Edits to a nanobody modeled against a Bacteroidales nitroreductase domain-containing protein

The nanobody covered a surface of helices and loops on a nitroreductase domain-containing protein from Bacteroidales, where aromatic side chains lay among charged and polar ones. All structures and effects on binding described here were computed, and none was measured.

Target sequence: MTAIDTYFATRATVRAYTDKEIDRNLLINLIELASHAPTTGNMQLYSVIVSSTRQEREAISPAHFNQPQVTSGAGVVLTFCVDINRFCKWCSINDAEAGFDNMQALMYGVLDCSMFAQQFNTLAEMHGLGCCYLGTTLFNAPLISEVLCLPDRVIPLITLTVGYPAASTVISDRLPVKGIIHDGLYHDYSGDDIRELYAEKEALPENIGFVRENGKNTLAQVYAEVRYPRGMNEEFSAVLNNYLDKVLFKADPIKRDE

Starting nanobody sequence: QVQLVESGGGLVQAGDSLRLACAASGITSGIVYMGWFRQAPGKEREYIARIIWTLGTPYYADSVKGRYTISRDNAKNTAYLQMNSLKPEDTANYYCAAEIFIIRGGEEEFRTYWGQGTQVTVSS

The predicted pose of the binder on its target:
């Protein structure tokens, strides 16, 4: 395996950081390099908000359910946003009407922002930093928008904490790669295919423990009934839909003279 | 350690109002929801209402919609259930529940904590 292959095979999430500050010029350089990720039509439909000071990180922490990595050490919190506002302003001052208030435009921004964020994550880790994606950004998008003073057409999508590692990490499991490759066409899974594909994950002692601790019979029940239950998904989806209507789909028109 | 303490239950007449409170303590991570369930003798526990803690957005079961209002006070870590136009059918032990965000084994997980319950009795 090459040194590059070894990095990708062994990288892991870091949730605790030392008090060593990240050099500002290093951070800016990594963001610049990450911006070379592919984007939809070279539109770069993203922005990143940097929360560096303890005060700034404490302000955003409640929106992420006070996860400890948010305020750990001298880390920083990066909020990667879909940014349709900048593009629409560019159109407006150049006498063009942007039709970017719809699901297609949102998906362009989601793709751009996701590729940008992941390229940053890789670059940061290759420079000796540790990173953690927070799975909580979309739960509290309206609150994040308020705290970060986001205008219409700027939507928080991905939050990454970054800092110099203070703790060892454990590499997360992955499904066998054959389960995600389909040659030519989508080849649907039989029940036996699914049983084989998930057998290793279900056999991990930690996952057996989770099933027992949650009073369930299967790991799938832990996922569907405890971690990502229907009621929670539906209620937070309604919150997100209402937010997206307000700030994108039905947002007030861009003012030309600003 | 997370603890939920209910208060405000009691004996009232049909048509009266009561306000239940649930104070949470020992919170080391974030509250996702706080809510209320009830259980009448011989019946299964019934969902009543919950509130998204950070946003204040309420949700109600159809059986109480229009009569009950859930609210919260973030500074006091306290959820409230205002119960109006009470009926004898509302007689039950009322339980507070909190869904707390945790990280376990590198995975994001939600854990439910329950209070001890407070009795509400509505006489005809």
């Amino acid at each position: 395996m090459t040194a590059i292959d070894t990095y990708f095979a062994t990288r892991a999430t870091v949730r605790a950081y030392t008090d060593k500050e990240i050099d500002r010029n290093l951070l800016i350089n990594l963001i610049e390099l990450a911006s070379h990720a592919p984007t939809t039509g070279n539109m770069q439909l993203y922005s990143v908000i940097v929360s560096s000071t303890r005060q700034e990180r404490e302000a955003i922490s409640p929106a992420h359910f006070n996860q400890p990595q948010v305020t750990s050490g001298a880390g920083v919190v990066l909020t990667f946003c879909v940014d349709i506002n900048r593009f629409c302003k560019w159109c407006s001052i150049n006498d063009a009407e942007a039709g970017f208030d719809n699901m297609q435009a949102l998906m362009y921004g989601v793709l751009d922002c996701s590729m940008f964020a992941q390229q940053f994550n890789t670059l940061a880790e290759m420079h000796g930093l540790g990173c953690c994606y927070l799975g909580t950004t979309l739960f509290n998008a309206p609150l994040i928008s308020e705290v970060l003073c986001l205008p219409d057409r700027v939507i928080p999508l991905i939050t990454l904490t970054v800092g110099y590692p203070a703790a060892s990490t454990v590499i997360s499991d992955r499904l066998p790669v054959k389960g995600i490759i389909h040659d030519g066409l989508y080849h649907d899974y039989s029940g036996d295919d699914i049983r084989e594909l998930y057998a290793e994950k279900e056999a991990l002692p930690e996952n057996i423990g989770f099933v027992r601790e949650n009073g369930k019979n299967t790991l799938a029940q832990v996922y569907a009934e405890v971690r990502y239950p229907r009621g929670m998904n539906e209620e937070f989806s309604a919150v997100l839909n209402n937010y997206l209507d307000k700030v994108l789909f039905k947002a007030d028109p861009i003012k030309r003279d600003e | 350690q997370v603890q939920l303490v209910e208060s405000g239950g009691g004996l009232v007449q049909a048509g009266d109002s009561l306000r239940l409170a649930c104070a949470a303590s020992g919170i080391t991570s974030g509250i996702v929801y706080m809510g209320w369930f009830r259980q009448a003798p011989g019946k299964e526990r019934e969902y009543i209402a919950r509130i998204i803690w950070t946003l204040g957005t309420p949700y109600y079961a159809d059986s109480v919609k229009g009569r009950y209002t859930i609210s919260r006070d973030n500074a006091k870590n306290t959820a409230y259930l205002q119960m109006n136009s009470l009926k004898p059918e509302d007689t039950a032990n009322y339980y507070c529940a909190a869904e707390i965000f945790i990280i376990r084994g590198g995975e994001e997980e939600f854990r439910t904590y329950w209070g001890q319950g407070t009795q509400v009795t509505v006489s005809s």

Residues were numbered sequentially along each chain, without an antibody numbering scheme. Each design added edits to the best nanobody so far, called the reference, and was compared with it. The starting sequence was the first reference.

When I31F and Y33D were modeled in CDR1 for design 1, the complex was greatly destabilized. No reliable binding arrangement emerged. The binder's Ile31 had only grazed target Phe65, whereas Tyr33 had rested against target Met232, Glu235 and Phe236 and hydrogen-bonded to Glu235. Aspartate removed that ring and placed a negative charge near a glutamate, a plausible cause, although the larger residue at position 31 may have contributed.

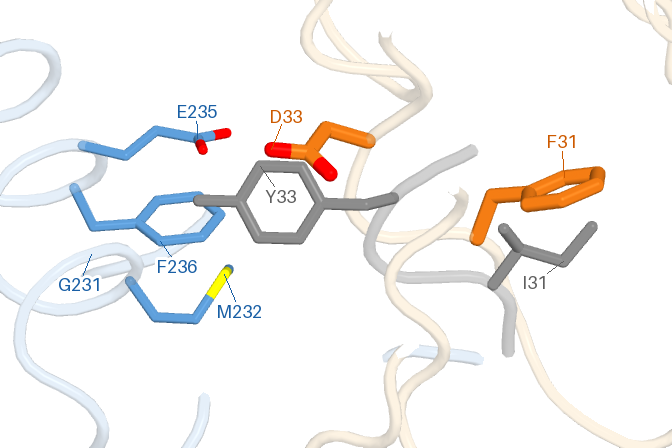
Y33D and I31F near target Met232, Glu235 and Phe236, with old side chains in gray, new ones in orange and target residues in blue. Here and below, any dashes link polar atoms that lie close in one sampled model; only those that persist from model to model count as bonds in the text.

Under R50Y and Y59F in CDR2, design 2 had a far weaker predicted interface. The model could not place it with confidence. Both original residues had engaged target Glu235, Arg50 through a salt bridge and Tyr59 through side-chain contact and a hydrogen bond to its backbone. The edits removed a positive charge and the hydroxyl at position 59 together, so either loss could have mattered.

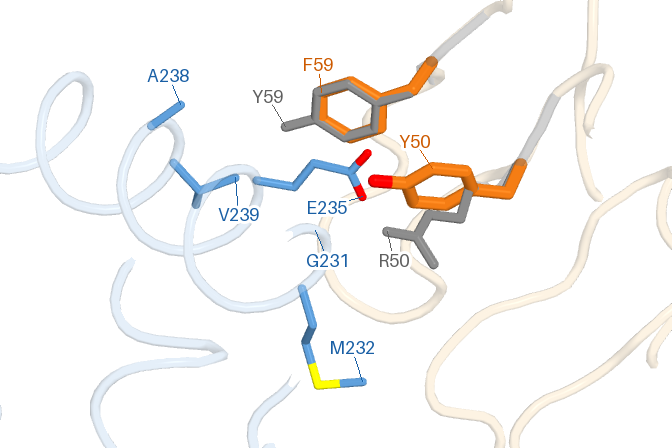
R50Y and Y59F near target Met232, Glu235 and Val239, with the variant laid onto the earlier design's pose.

The Y33I and L55P edits of design 3 severely hurt predicted binding. Its placement was also uncertain. Isoleucine at CDR1 position 33 could not reproduce the tyrosine's hydrogen bond to target Glu235. In CDR2, Leu55 had leaned against target Val239, and proline may have shortened that reach or distorted the loop.

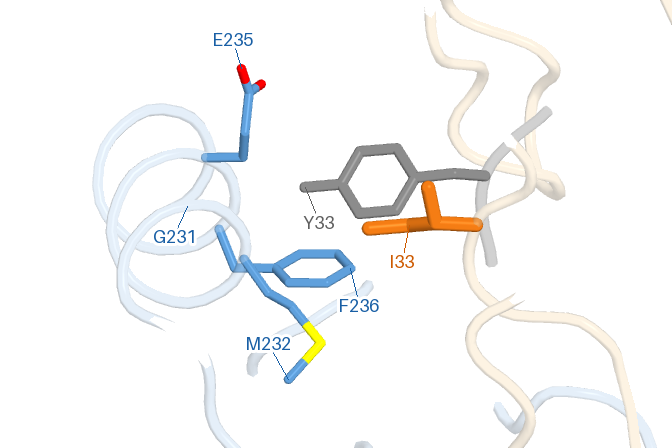
Y33I beside target Met232, Glu235 and Phe236.

With V32S in CDR1 and I103W in CDR3, design 4 was expected to hold the target much more weakly. It yielded no dependable complex. Val32 had sat against target Phe65 and Phe236, a nonpolar setting probably ill suited to serine. Ile103 had touched target Arg15, and tryptophan may have been too bulky there.

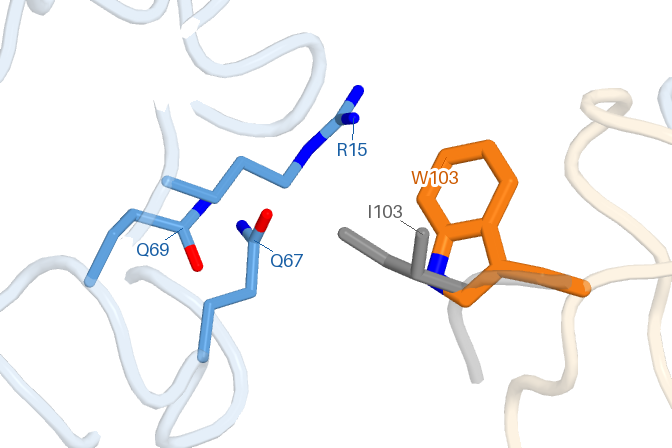
I103W near target Arg15, Gln67 and Gln69, with the variant laid onto the earlier design's pose.

The interaction made by design 5, carrying E108P and E109Y in CDR3, gained predicted strength over the reference. Glu108 had touched target Gly135 and hydrogen-bonded to its backbone, while Pro108 instead bonded through its own backbone to target Arg227. Glu109 had hydrogen-bonded to target Asn214, whereas Tyr109 bonded to target Glu213 and lay against Arg227. Elsewhere, the binder's Ser29 gained a backbone hydrogen bond to target Asn66, and Ile103 reached target Pro68. A stiffer loop and less negative charge near Glu213 may both have helped. This design became the reference.

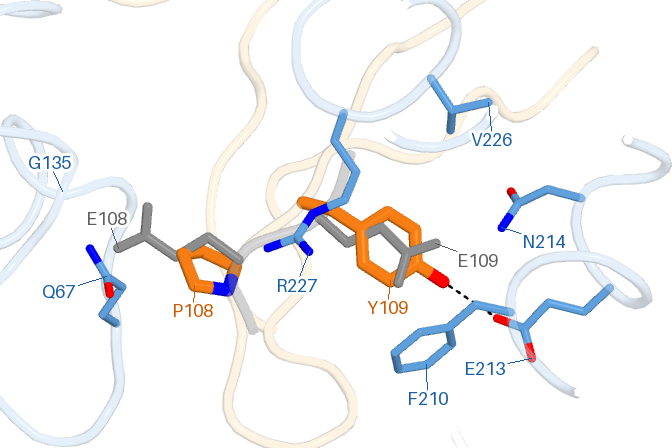
E108P and E109Y near target Gly135, Glu213, Asn214 and Arg227.

Once I52Y in CDR2 and E99L in CDR3 were made in design 6, the predicted interaction was badly undermined. No trustworthy arrangement remained to inspect. Ile52 had fitted against target Phe236, where tyrosine may have lacked room. Glu99 had made only marginal contact with target Met232, so any cost of replacing it was not evident from its contacts.

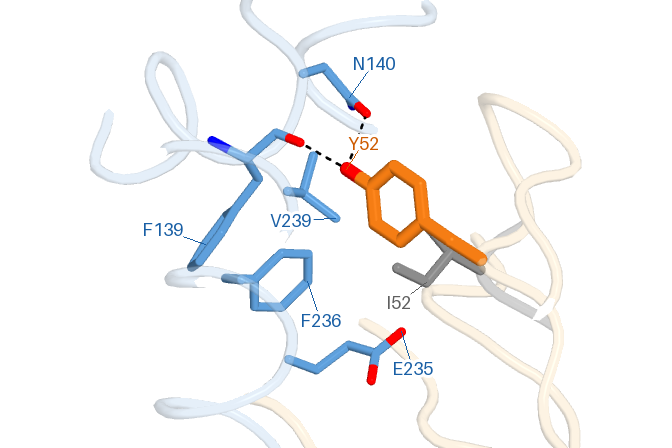
I52Y near target Phe139, Asn140, Phe236 and Val239.

When I103P and E107G were modeled in CDR3 for design 7, the complex was stabilized. Ile103 had contacted target Gln67 and Pro68, and proline kept the Pro68 contact. Glu107 gave up a salt bridge with target Arg227, but glycine hydrogen-bonded to that arginine through its backbone, as did the binder's Gly105. Pro108 settled against target Gly135 and Phe139, while backbone bonds from Ser29 to target Asn66 and from Gly106 to target Arg15 disappeared. The loop's new fit around Arg227 apparently outweighed these losses. This design became the reference.

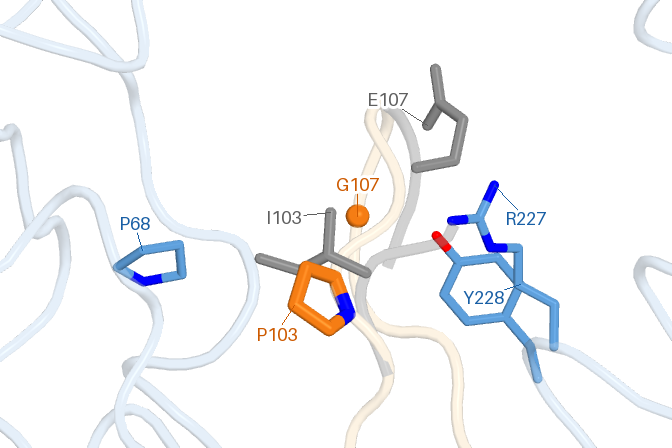
E107G and I103P near target Pro68, Arg227 and Tyr228, with the old binder laid onto the new pose.

Under E99R and R104I in CDR3, the predicted interface of design 8 became far weaker. Arg99 reached the backbone of target Val226 with a new hydrogen bond. Ile104 retained the original arginine's contact with target Phe210 but lost its salt bridge to target Glu213. The backbone bonds from the binder's Gly105 and Gly107 to target Arg227 also vanished, suggesting a disturbance across the loop.

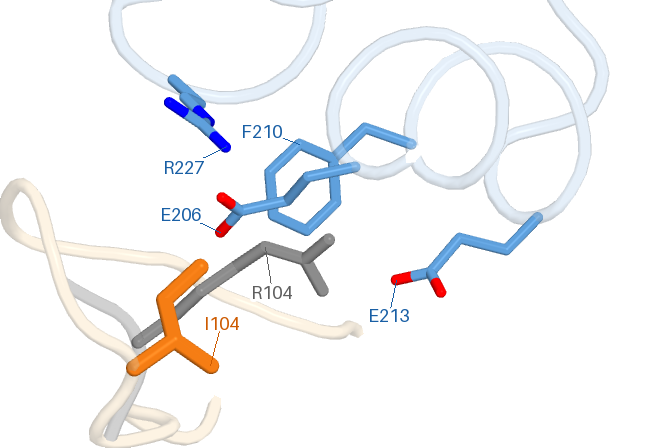
R104I near target Glu206, Phe210, Glu213 and Arg227.

The G30L edit in CDR1 and E99Y in CDR3 together hurt the predicted binding of design 9 severely. Leu30 touched target Phe65 but lost the backbone-to-backbone hydrogen bond that glycine had made with it. Tyr99 contacted target Met232 and bonded to the Val226 backbone, yet other CDR3 contacts with target Pro68, Phe210 and Arg227 were lost. Leucine, arginine and tyrosine at position 99 had each accompanied a large decline. Glu99 may therefore have supported the loop's shape, although it was never edited alone.

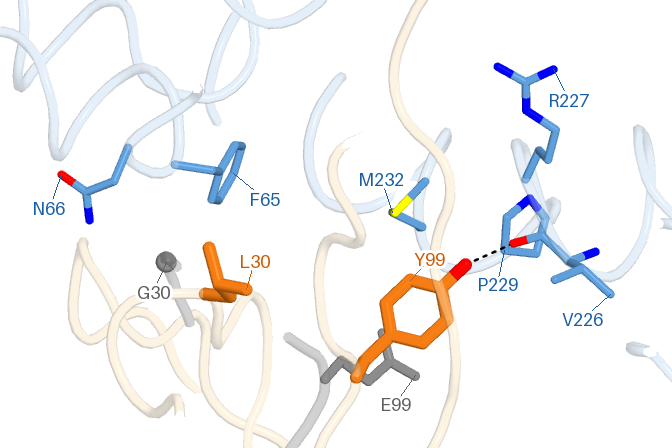
E99Y and G30L near target Phe65, Val226 and Met232.

With S29N and Y33M in CDR1, design 10 was expected to hold the target far less tightly. Ser29 had only brushed target Phe65 and Asn66, whereas asparagine hydrogen-bonded to Asn66. Met33 covered target Met232, Glu235 and Phe236 but lacked the tyrosine's bond to Glu235. The binder also lost the bonds from Gly30 to target Phe65 and from Gly105 to target Arg227. As with aspartate and isoleucine, the result suggested that position 33 needed both ring and hydroxyl, though each replacement had a partner edit.

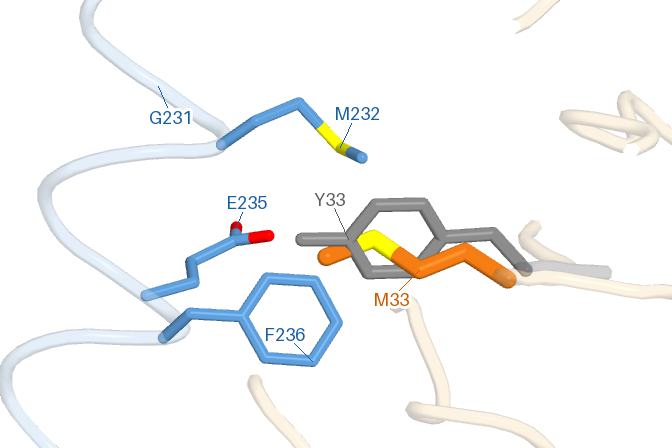
Y33M beside target Met232, Glu235 and Phe236.

The interaction made by design 11, with V32L in CDR1 and G106H in CDR3, roughly kept the predicted strength of the reference. Leu32 extended the valine's contacts to target Phe139 and Met232, while the binder's Tyr33 lost Met232. Gly106 had been only loosely associated with the target, and His106 made a backbone hydrogen bond to target Arg227 as Gly105 switched from Arg227 to Arg15. Gains and losses seemed to cancel, and neither edit was retained.

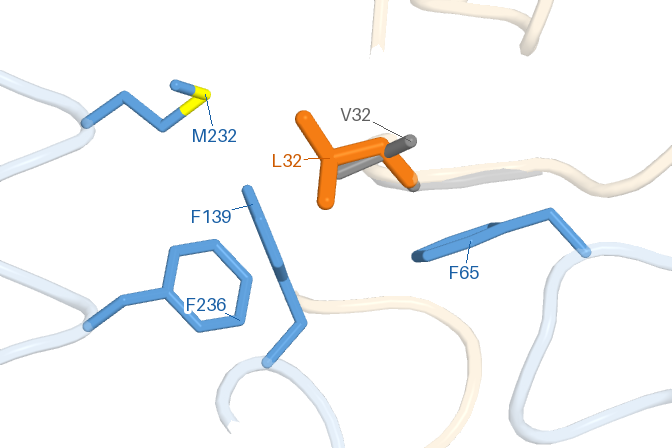
V32L near target Phe65, Phe139, Met232 and Phe236.

Once L55Q in CDR2 and G107Q in CDR3 were made in design 12, the predicted interaction was weakened. Gln55 kept the leucine's contact with target Val239, touched target Pro142 and hydrogen-bonded to target Asn140. Gln107 lay against target Arg227 and bonded to it in place of the glycine backbone. However, the binder's Gly105 lost Arg227, and Pro108 left target Gly135 and Phe139. The same contacts had been absent with glutamate at position 107, suggesting that a long side chain there hindered the loop's seating. The reference stood.

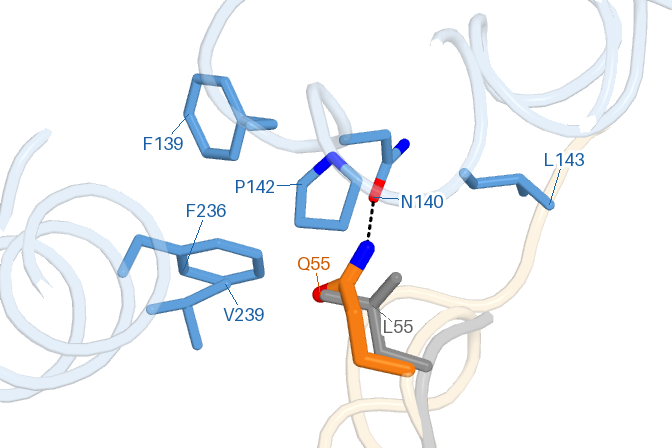
L55Q near target Asn140, Pro142 and Val239.

When G106P and Y109N were modeled in CDR3 for design 13, the complex was destabilized. Pro106 added contact with target Phe210 and Arg227. In the reference, Tyr109 had spread across target Phe210, Asn214 and Val226 and hydrogen-bonded to Asn214, but the shorter asparagine scarcely reached the surface. Losing the ring was a likely cause, although proline may also have strained the loop, since the binder's Pro103 and Gly105 lost target Pro68 and Arg227, respectively. The edits were dropped.

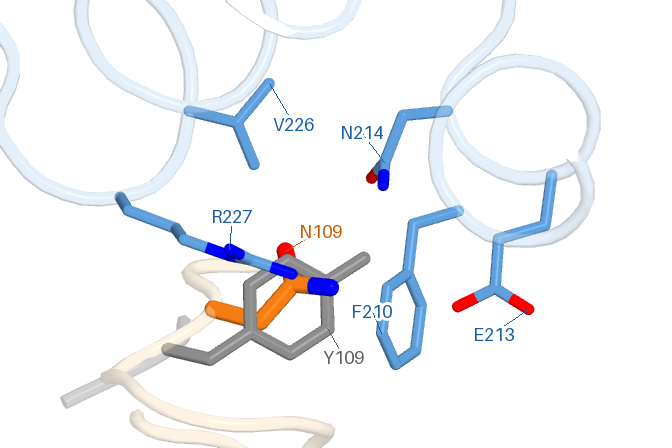
Y109N near target Phe210, Glu213, Asn214 and Val226.

Under S29T in CDR1 and G106E in CDR3, the predicted interface of design 14 became stronger. Both positions went from glancing contact to backbone hydrogen bonds, Thr29 with target Asn66 and Glu106 with target Arg227, which Gly105 released. The binder's Val32 gained contact with target Met232, and Tyr109 with Arg227. Glutamate may have suited the nearby arginine, but no salt bridge appeared. Asn29 and His106 had made similar backbone bonds in designs that did not improve, so those bonds alone did not explain the gain. Both edits were retained.

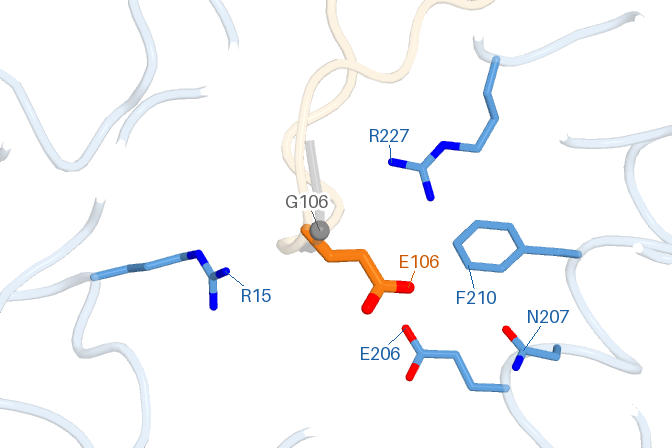
G106E near target Arg15, Phe210 and Arg227.

Design 14 was the best overall, with a confidently modeled interface and predicted binding far better than that of the starting nanobody. It carried S29T, I103P, G106E, E107G, E108P and E109Y.

Final nanobody sequence: QVQLVESGGGLVQAGDSLRLACAASGITTGIVYMGWFRQAPGKEREYIARIIWTLGTPYYADSVKGRYTISRDNAKNTAYLQMNSLKPEDTANYYCAAEIFIPRGEGPYFRTYWGQGTQVTVSS

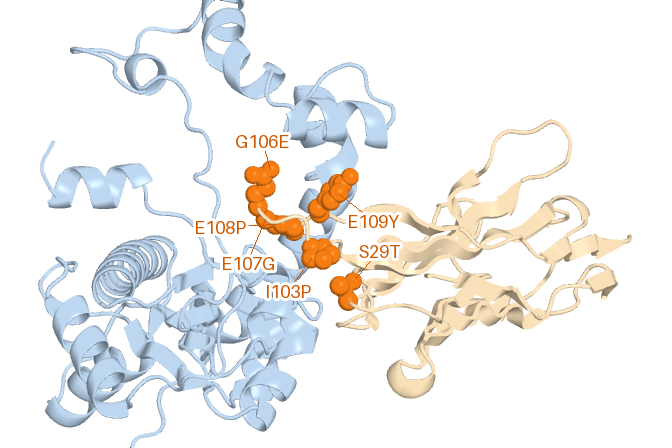
The whole final complex, with the target in pale blue, the binder in pale orange and side chains that differ from the start as orange spheres.

Because edits came in pairs, the preferences at single positions remained inferences. The predictions favored keeping the binder's Tyr33, Arg50 and Tyr59 as polar partners for target Glu235, aliphatic side chains at positions 32 and 52 against target Phe236, and Gly30 bonded to the Phe65 backbone. In CDR3 they favored prolines at 103 and 108, glycine at 107 and backbone hydrogen bonds to target Arg227, with Arg104 pairing with target Glu213 and Tyr109 lying across target Phe210 and Arg227. Thr29 and Glu106 were favored together. The predictions argued against replacing Tyr33 or Glu99, enlarging residues 30, 52 or 107, removing the charges at 50 and 104, or shortening residue 109. Added side-chain contacts did not compensate when the loops lost their existing fit.